The binding site on this bacterial hydrogenase maturation protease mixes two kinds of chemistry. Leucines, an isoleucine and a valine sit among aspartates and glutamates, spread over helices and the loops beside them. A binder has to cover the greasy side chains while leaving their charged neighbours either a partner or access to water.

The target sequence: MGAGAGHSQLRPVHLLRHPLPRPHRREGARMSRRVIGVGAEHRGDDAVGIEVARRLKNVDAVTCQGGSLDLIDLWEGWCDVVIVDAMRSGAEPGTVKRFDGLGDRLPSSSFVTTHALATGEAIELARVLHRLPPRLTVIGIEAGCVDLGAPMSPQVRGAAERVAAEIDHA

The starting design, a 69-residue minibinder: QFSEEEAALLASVLIRILESQNNKEAKELAEEFKRRLEEGDFNLKEAIEEVKKSGDLSEEVEKFIRLVQ

Computed backbone of the complex, before any changes:
Amino acid sequence: MGAGAGHSQLRPVHLLRHPLPRPHRREGARMSRRVIGVGAEHRGDDAVGIEVARRLKNVDAVTCQGGSLDLIDLWEGWCDVVIVDAMRSGAEPGTVKRFDGLGDRLPSSSFVTTHALATGEAIELARVLHRLPPRLTVIGIEAGCVDLGAPMSPQVRGAAERVAAEIDHA
Amino acid sequence: QFSEEEAALLASVLIRILESQNNKEAKELAEEFKRRLEEGDFNLKEAIEEVKKSGDLSEEVEKFIRLVQ
């Protein structure tokens, strides 16, 4: 641990002059992709984003099960971000829809949430704060049942497999 | 420096996060901030300082404050 002598030992995050290095995420940022699977592991089809993230083999993948404000921290430093999340928009369970998170205003009422903010609201917050990644894709997978303790349905699990395969082979 | 529209969005997000807490003081702050917003008396920097002083901040409230500052 090499600390410089005679210089400040406290550096507020917003005043850092030299960003902390991260392995290849920032230096190769334009082509580095992170996938974030959003959901609630024990709420039936609302676990689908988590399932996609856990199936991925060829890309950086993380899950987000807390609040949607965590999304902003999770995508920080990545140049190409894909969010996978459950929807309930009236389509058949397992239907897949893609949105441009930078240009489209997401139909926030159609995304499943158990917290104060849905994914779309977190994206709008990040837009105001100038914290959006350079590329942002949202993949919505239509959910059937999202009750606490329900299993994921076969149709939605199949969609998770297909989406994960598409992401891995892209 | 936020525009008036941007500040209103940030205020609405803070209010919703506070309302979602299982915490009576947080819910009371949310109601007070709603009143100030409706009456044109809302100031985001002041509201954040009041929230910080209330103590017992949830992780989500702390994250909001960090992101805005």
């Amino acid at each position: 641990m090499g600390a410089g002598a005679g210089h400040s030992q406290l550096r507020p995050v917003h005043l850092l002059r030299h960003p902390l290095p991260r392995p290849h995420r920032r230096e190769g940022a334009r082509m580095s992709r992170r996938v974030i699977g959003v959901g609630a592991e024990h709420r039936g089809d609302d676990a689908v984003g988590i399932e996609v993230a856990r199936r991925l083999k060829n890309v950086d993948a993380v899950t987000c099960q807390g609040g949607s404000l965590d999304l902003i921290d999770l995508w920080e430093g990545w140049c190409d971000v894909v969010i996978v999340d459950a929807m309930r928009s009236g389509a058949e369970p397992g239907t897949v829809k893609r949105f441009d998170g930078l240009g489209d205003r997401l139909p926030s009422s159609s995304f499943v949430t158990t917290h104060a903010l849905a994914t779309g609201e977190a994206i709008e917050l990040a837009r105001v704060l100038h914290r959006l990644p350079p590329r942002l894709t949202v993949i919505g997978i239509e959910a059937g049942c999202v009750d606490l303790g329900a299993p994921m349905s076969p149709q939605v699990r199949g969609a998770a497999e297909r989406v994960a395969a598409e992401i891995d082979h892209a | 420096q936020f525009s008036e529209e941007e500040a209103a969005l940030l205020a609405s997000v803070l209010i919703r996060i506070l309302e979602s807490q299982n915490n009576k003081e947080a819910k009371e702050l949310a109601e007070e901030f709603k009143r100030r917003l409706e009456e044109g008396d809302f100031n985001l920097k002041e509201a954040i300082e009041e929230v910080k002083k209330s103590g017992d901040l949830s992780e989500e409230v702390e994250k909001f404050i960090r992101l805005v500052q």

The starting design met the site mainly through two helices. Helix 1 lay against the target's Leu117, Glu121, Leu125 and Val128, while helix 4 faced Leu69, Asp70, Ile72 and Asp73. Every structure and every change in binding described here was computed, and none was measured.

## L9F in helix 1

Here's the deal with the L9F mutant: it was predicted to bind the target better. The binder's Leu9 had rested on the target's Leu125 and Val128. Phenylalanine kept both and also reached Glu124, while the binder's Leu67 picked up the target's Arg131. A broad, flat ring plausibly covered more of this helix face, since even a glutamate offers carbon atoms to lie against. This mutant became the best design so far.

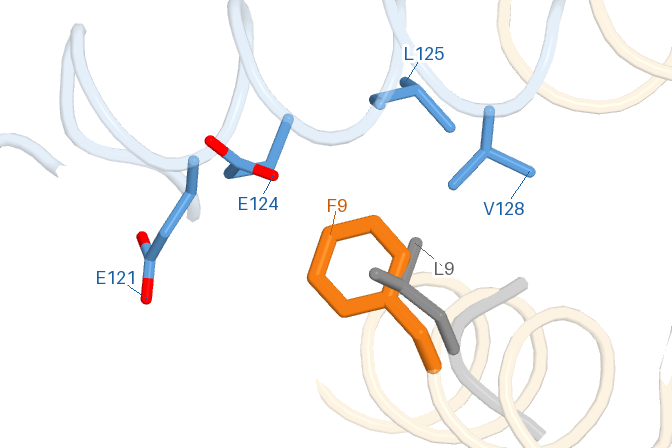
L9F beside the target's Glu121, Glu124, Leu125 and Val128, with the old side chain in gray, the new one in orange and target residues in blue. Each close-up shows one of several predicted models, with close polar atoms joined by dashes; the text follows the consensus of the predictions, so the two can differ.

## L10R in helix 1

In the calculations, L10R was predicted to weaken binding sharply. Arginine still touched the target's Val128, as leucine had, but the binder's Phe9 lost Val128 and its Phe2 lost Leu129. Helix 4 also traded contacts, gaining Leu69 and Leu129 and losing Arg131. The likely trouble was a long, charged side chain on a hydrophobic patch, where it found no acidic partner and disturbed its neighbours. Leu10 stayed.

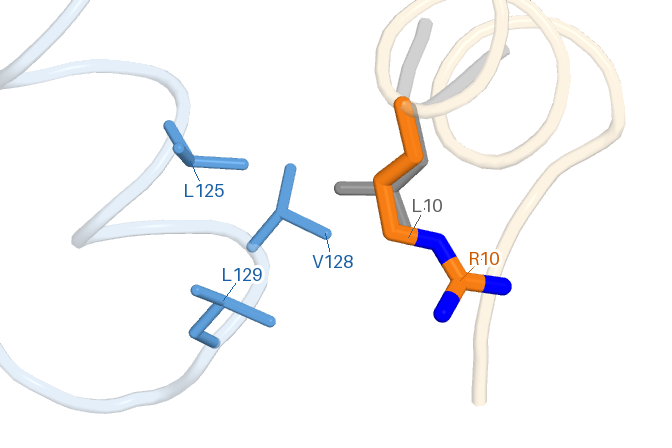
L10R with the target's Leu125, Val128 and Leu129.

## E32R in helix 2

The E32R mutant probably bound about as strongly as the best design so far, going by the prediction. Neither glutamate nor arginine made lasting contact with the target from this spot on helix 2. Reversing a charge away from the interface apparently mattered little, and the substitution was not kept.

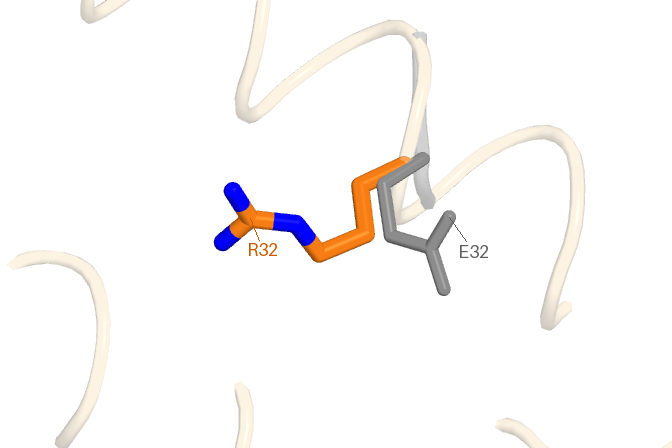
E32R, with no target residue near enough to be drawn.

## L10Y with E60F

Here's how L10Y and E60F fared together: predicted binding was far worse. The binder's Leu10 had lain against the target's Val128, and its Glu60, in helix 4, against Leu69. The mutant could not be placed reliably on the target, so there were no trustworthy new contacts to compare. Either bulky ring might have been hard to accommodate, but the blame could not be divided. Both were dropped.

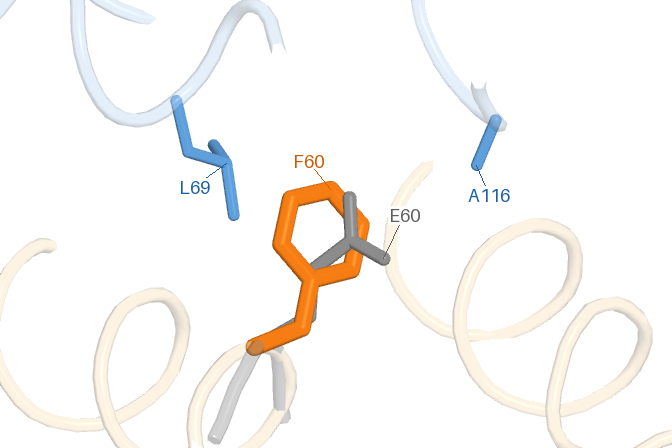
E60F near the target's Leu69 and Ala116, with the mutant laid onto the earlier design's pose.

## F9W with K63Y

Combining F9W and K63Y was predicted to weaken binding greatly. Tryptophan at binder position 9 kept the target's Glu124 and Val128 but lost Leu125. In helix 4, Lys63 had formed a salt bridge with the target's Asp70, whereas the uncharged tyrosine lay against Leu69 and Asp73.

The whole binder shifted, its Leu67 reached Leu129, and its Arg66 lost a salt bridge to Asp73. An oversized ring at 9, the missing charge at 63, or both could have been responsible. Neither substitution went forward.

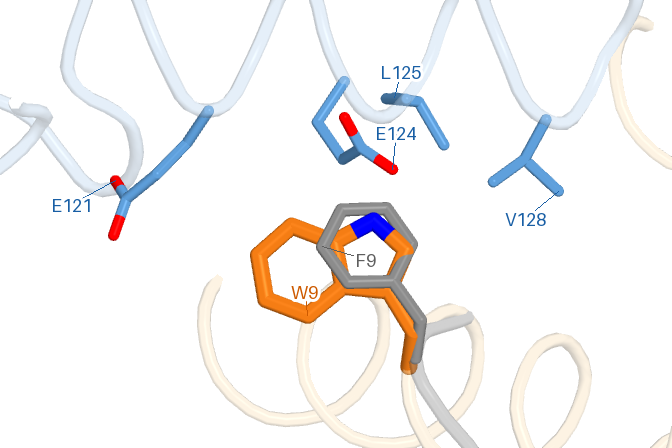
F9W with the target's Glu121, Glu124, Leu125 and Val128.

## R16L in helix 1

The R16L mutant probably bound about as well, according to the calculations. The binder's Arg16 had made a salt bridge with the target's Glu121 and a hydrogen bond to the backbone of Ala116. Leucine only grazed Ala116 and Leu117, and the binder's Leu67 slipped off Arg131. Polar contacts often earn little on balance because both partners must give up water to form them, which may explain why these were dispensable. Arg16 remained in the best design so far.

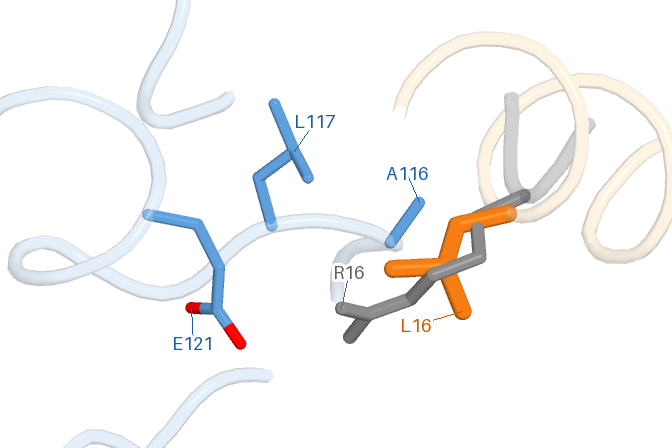
R16L with the target's Ala116, Leu117 and Glu121.

## F2L with K63Y

Here's the result for F2L with K63Y: the mutant was predicted to bind worse. From a loop at the binder's N-terminus, Phe2 had covered the target's Val128 and Leu129, but the smaller leucine merely brushed Val128. Tyr63 again gave up the salt bridge to Asp70 and settled against Leu69 and Asp73, this time hydrogen bonding to the Asp73 backbone. The binder's Arg66 again lost Asp73.

New contacts from the binder's Leu10 to Leu129 and Ile17 to Leu69 evidently did not compensate. Both mutants containing K63Y had now done poorly, which made tyrosine a suspect, although it was never tested alone. The pair was discarded.

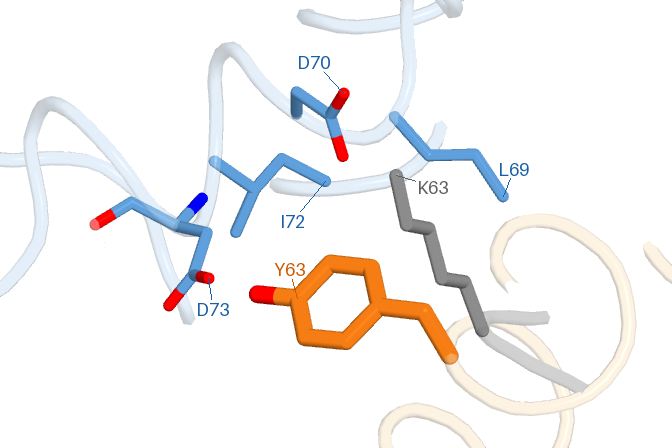
K63Y with the target's Leu69, Asp70, Ile72 and Asp73.

## L10I with L67E

The pairing of L10I and L67E was predicted to weaken binding. Isoleucine at binder position 10 kept leucine's contact with the target's Val128. More changed in helix 4, where Leu67 had rested on the target's Ile72 and Arg131. Glutamate touched Leu69 and formed a salt bridge with Arg131, but it left Ile72 and sat close to the negatively charged Asp73.

The binder's Lys63 took over from Arg66 in pairing with Asp73, and both Lys63 and Phe64 reached Leu69. Repulsion between the acids was a plausible cost, though isoleucine's different branching could also have contributed. Both leucines were retained.

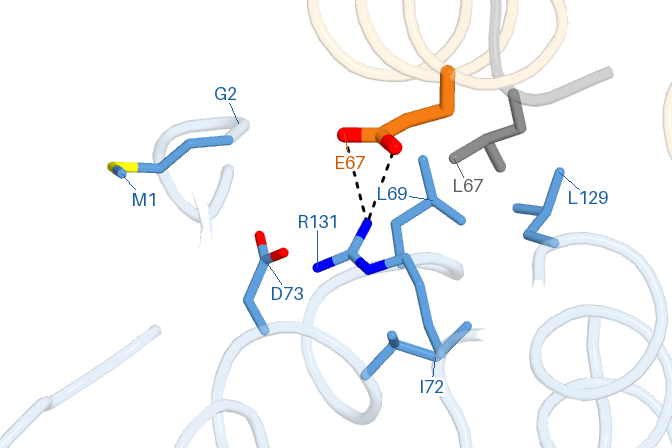
L67E with the target's Leu69, Ile72, Asp73, Leu129 and Arg131, along with Met1 and Gly2.

## V13L with R16K

The mutant carrying V13L and R16K probably bound more strongly, by the computed comparison. The binder's Val13 had touched the target's Leu117, while the longer leucine reached Glu121 and Leu125 instead. Lys16 kept arginine's salt bridge to Glu121, gave up the hydrogen bond to Ala116 and lay against Leu117.

The surroundings adjusted too. The binder's Ile17 settled onto Ala116 and Leu117, and its Glu60 hydrogen bonded to the Ala116 backbone, while Phe9 lost Leu125 and Leu67 lost Arg131. The pair seemed to seat the binder more snugly against this target loop, though neither substitution could be credited separately. Both were added to L9F to make the new best design so far.

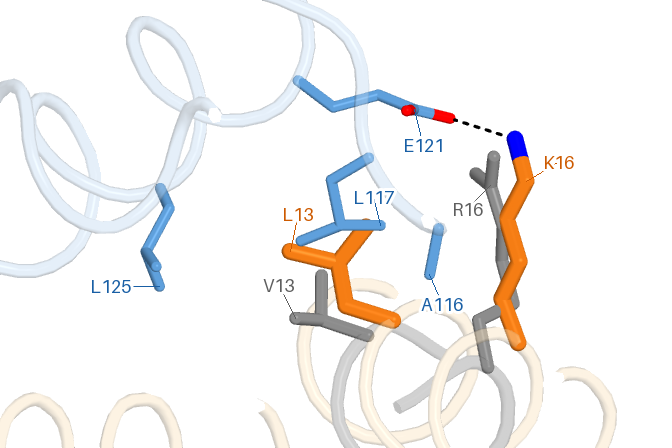
V13L and R16K with the target's Ala116, Leu117, Glu121 and Leu125.

## L13F in helix 1

Here's what happened with L13F: modelled binding got worse. Phenylalanine kept leucine's contacts with the target's Glu121 and Leu125 and added Leu117, so the contacts alone did not explain the decline. Perhaps a rigid ring fitted this space less comfortably than leucine did. Leu13 was kept.

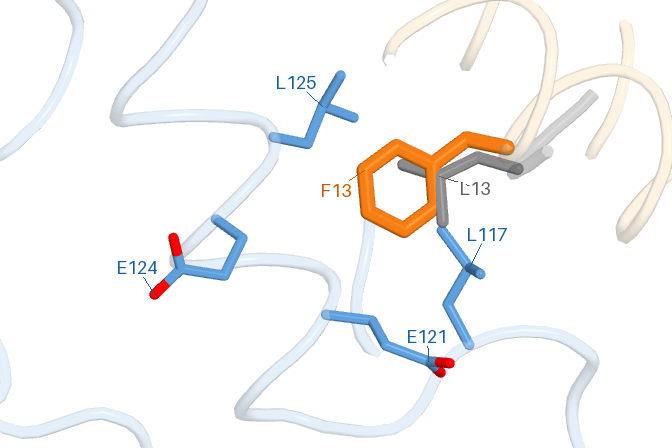
L13F with the target's Leu117, Glu121, Glu124 and Leu125.

## V68I in helix 4

V68I was predicted to leave binding essentially unchanged. Valine and isoleucine both only skimmed the target's Leu125 and Leu129, although the binder's Phe64 gained a contact with Leu69. One extra carbon was apparently too little to close the gap, and Val68 stayed.

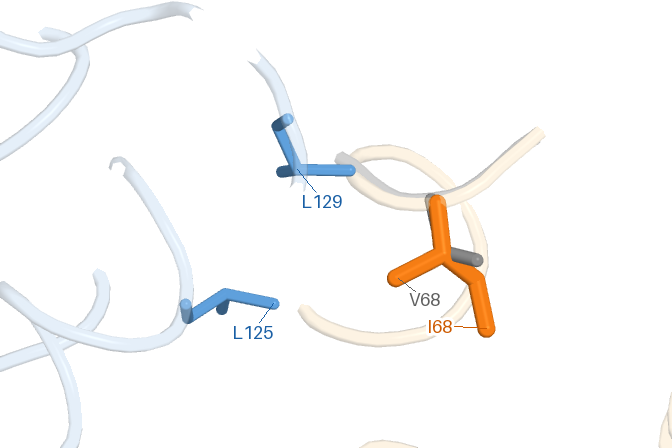
V68I with the target's Leu125 and Leu129.

## K63H in helix 4

The K63H mutant was expected to bind about as strongly. In the best design so far, Lys63 lay against the target's Leu69 and Asp70, with a salt bridge to Asp70 and a hydrogen bond to the backbone of Gly66. Histidine kept the packing and hydrogen bonded to Asp70 and Asp73 instead. Meanwhile, the binder's Glu60 lost Ala116 and its Arg66 lost Asp73.

A salt bridge at 63 therefore seemed optional when a compact polar side chain could engage the acids in another way. With no clear gain, Lys63 remained.

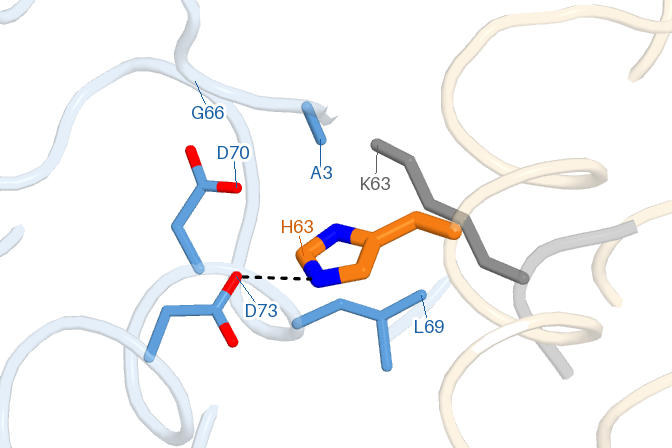
K63H with the target's Gly66, Leu69, Asp70 and Asp73, along with Ala3.

## I17Y in helix 1

Here's the outcome for I17Y: it was predicted to bind less well. Tyrosine kept isoleucine's contacts with the target's Ala116 and Leu117 and extended to Leu69. The binder's Phe9 regained Leu125 and its Lys63 paired with Asp73, but Lys16 came off Leu117 and Glu60 came off Ala116. The ring may have crowded its neighbours away from the target loop, although Glu60 had let go in K63H without evident cost. Ile17 stayed.

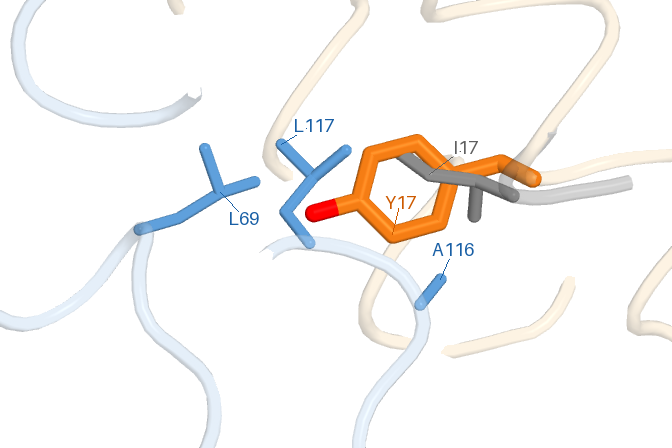
I17Y with the target's Leu69, Ala116 and Leu117.

## L67E in helix 4

On its own, L67E was predicted to weaken binding. The binder's Leu67 had been covering the target's Leu69 and Ile72. Glutamate lost both, and once more paired with Arg131 while sitting near Asp73. Across the interface, the binder's Lys16 lost Leu117, Ile17 lost Ala116, and Glu60 lost its backbone hydrogen bond.

This showed that L67E could lower predicted binding without L10I. The new salt bridge apparently could not pay for lost hydrophobic packing and a like charge nearby, so Leu67 was retained.

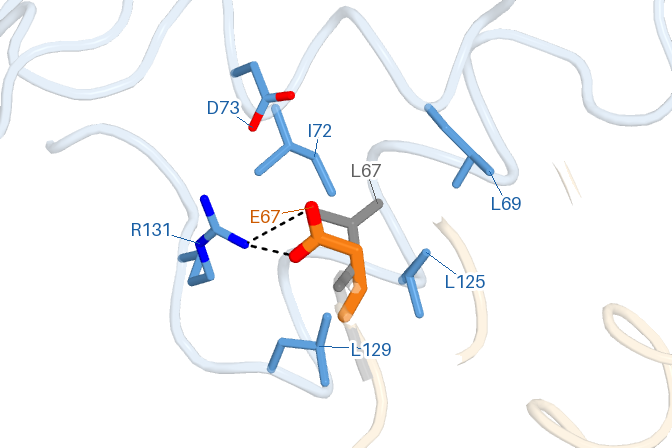
L67E with the target's Leu69, Ile72, Asp73, Leu125, Leu129 and Arg131.

## R66V in helix 4

The R66V mutant probably bound just about as well, judging from the prediction. Valine removed the salt bridge between the binder's Arg66 and the target's Asp73 and made no lasting contact of its own. That bridge seemed to contribute little, so its loss was an unlikely explanation for the earlier setbacks. The substitution was not adopted.

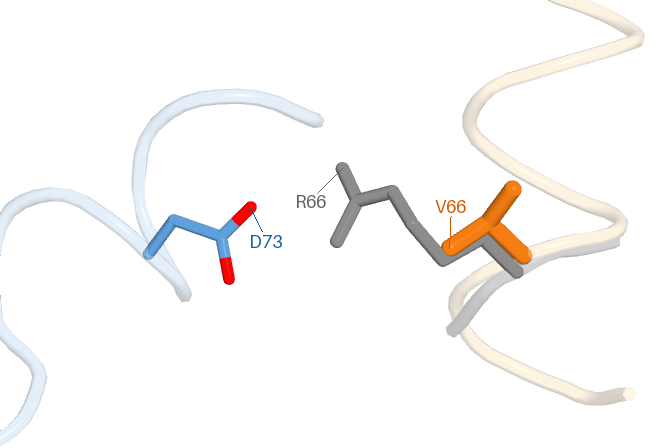
R66V with the target's Asp73.

## S20M in helix 1

Here's where S20M landed: predicted binding was about the same. The binder's Ser20 had hardly reached the target's Ala116, while methionine rested against it. A small contact at the rim may have been worth no more than the cost of holding a flexible side chain still. Ser20 stayed.

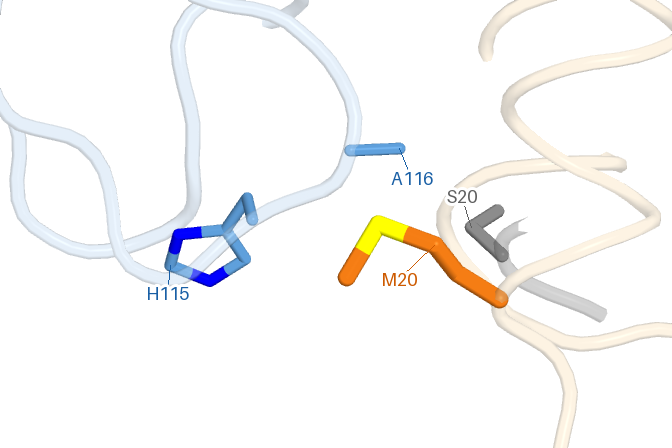
S20M with the target's His115 and Ala116.

## What this target wants

The best design overall carried L9F, V13L and R16K. Its predicted binding was far better than the starting design's, and its interface was modelled with confidence.

Its sequence: QFSEEEAAFLASLLIKILESQNNKEAKELAEEFKRRLEEGDFNLKEAIEEVKKSGDLSEEVEKFIRLVQ

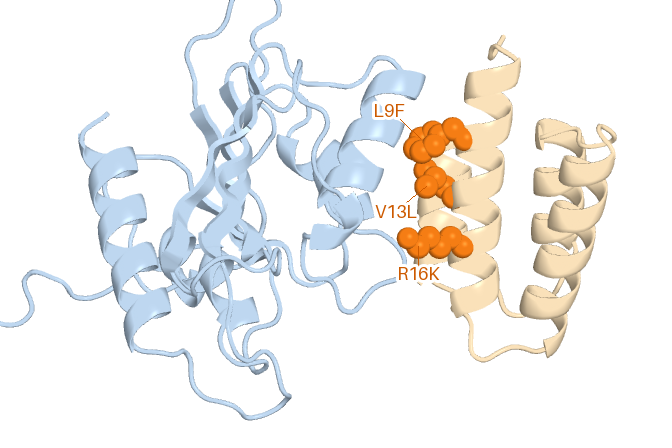
The whole final complex, with the target in pale blue, the binder in pale orange and side chains that differ from the start as orange spheres.

The predictions favored hydrophobic side chains of well-matched size. Around the target's Val128, that meant phenylalanine at binder position 9 and leucine at 10, supported by Phe2 and Glu6. Further along helix 1, Leu13 covered Glu121 and Leu125, Lys16 paired with Glu121, and Ile17 covered Ala116 and Leu117. From helix 4, Leu67 covered Leu69 and Ile72, while Phe64 met Leu125.

Polar positions looked more forgiving. Lysine or histidine at 63 suited the target's Asp70, and the salt bridges from 16 and 66 could each be removed with little predicted change. The substitutions at 20, 32 and 68 made no clear difference.

The predictions argued against arginine at 10, glutamate at 67, phenylalanine at 13 and tyrosine at 17. Leucine at 2, tryptophan at 9, tyrosine or isoleucine at 10, phenylalanine at 60 and tyrosine at 63 appeared only in unfavorable pairs, so their individual effects remained uncertain. Overall, the predictions favored covering the target's greasy patches without crowding them, and keeping charges beside those patches, next to a complementary partner.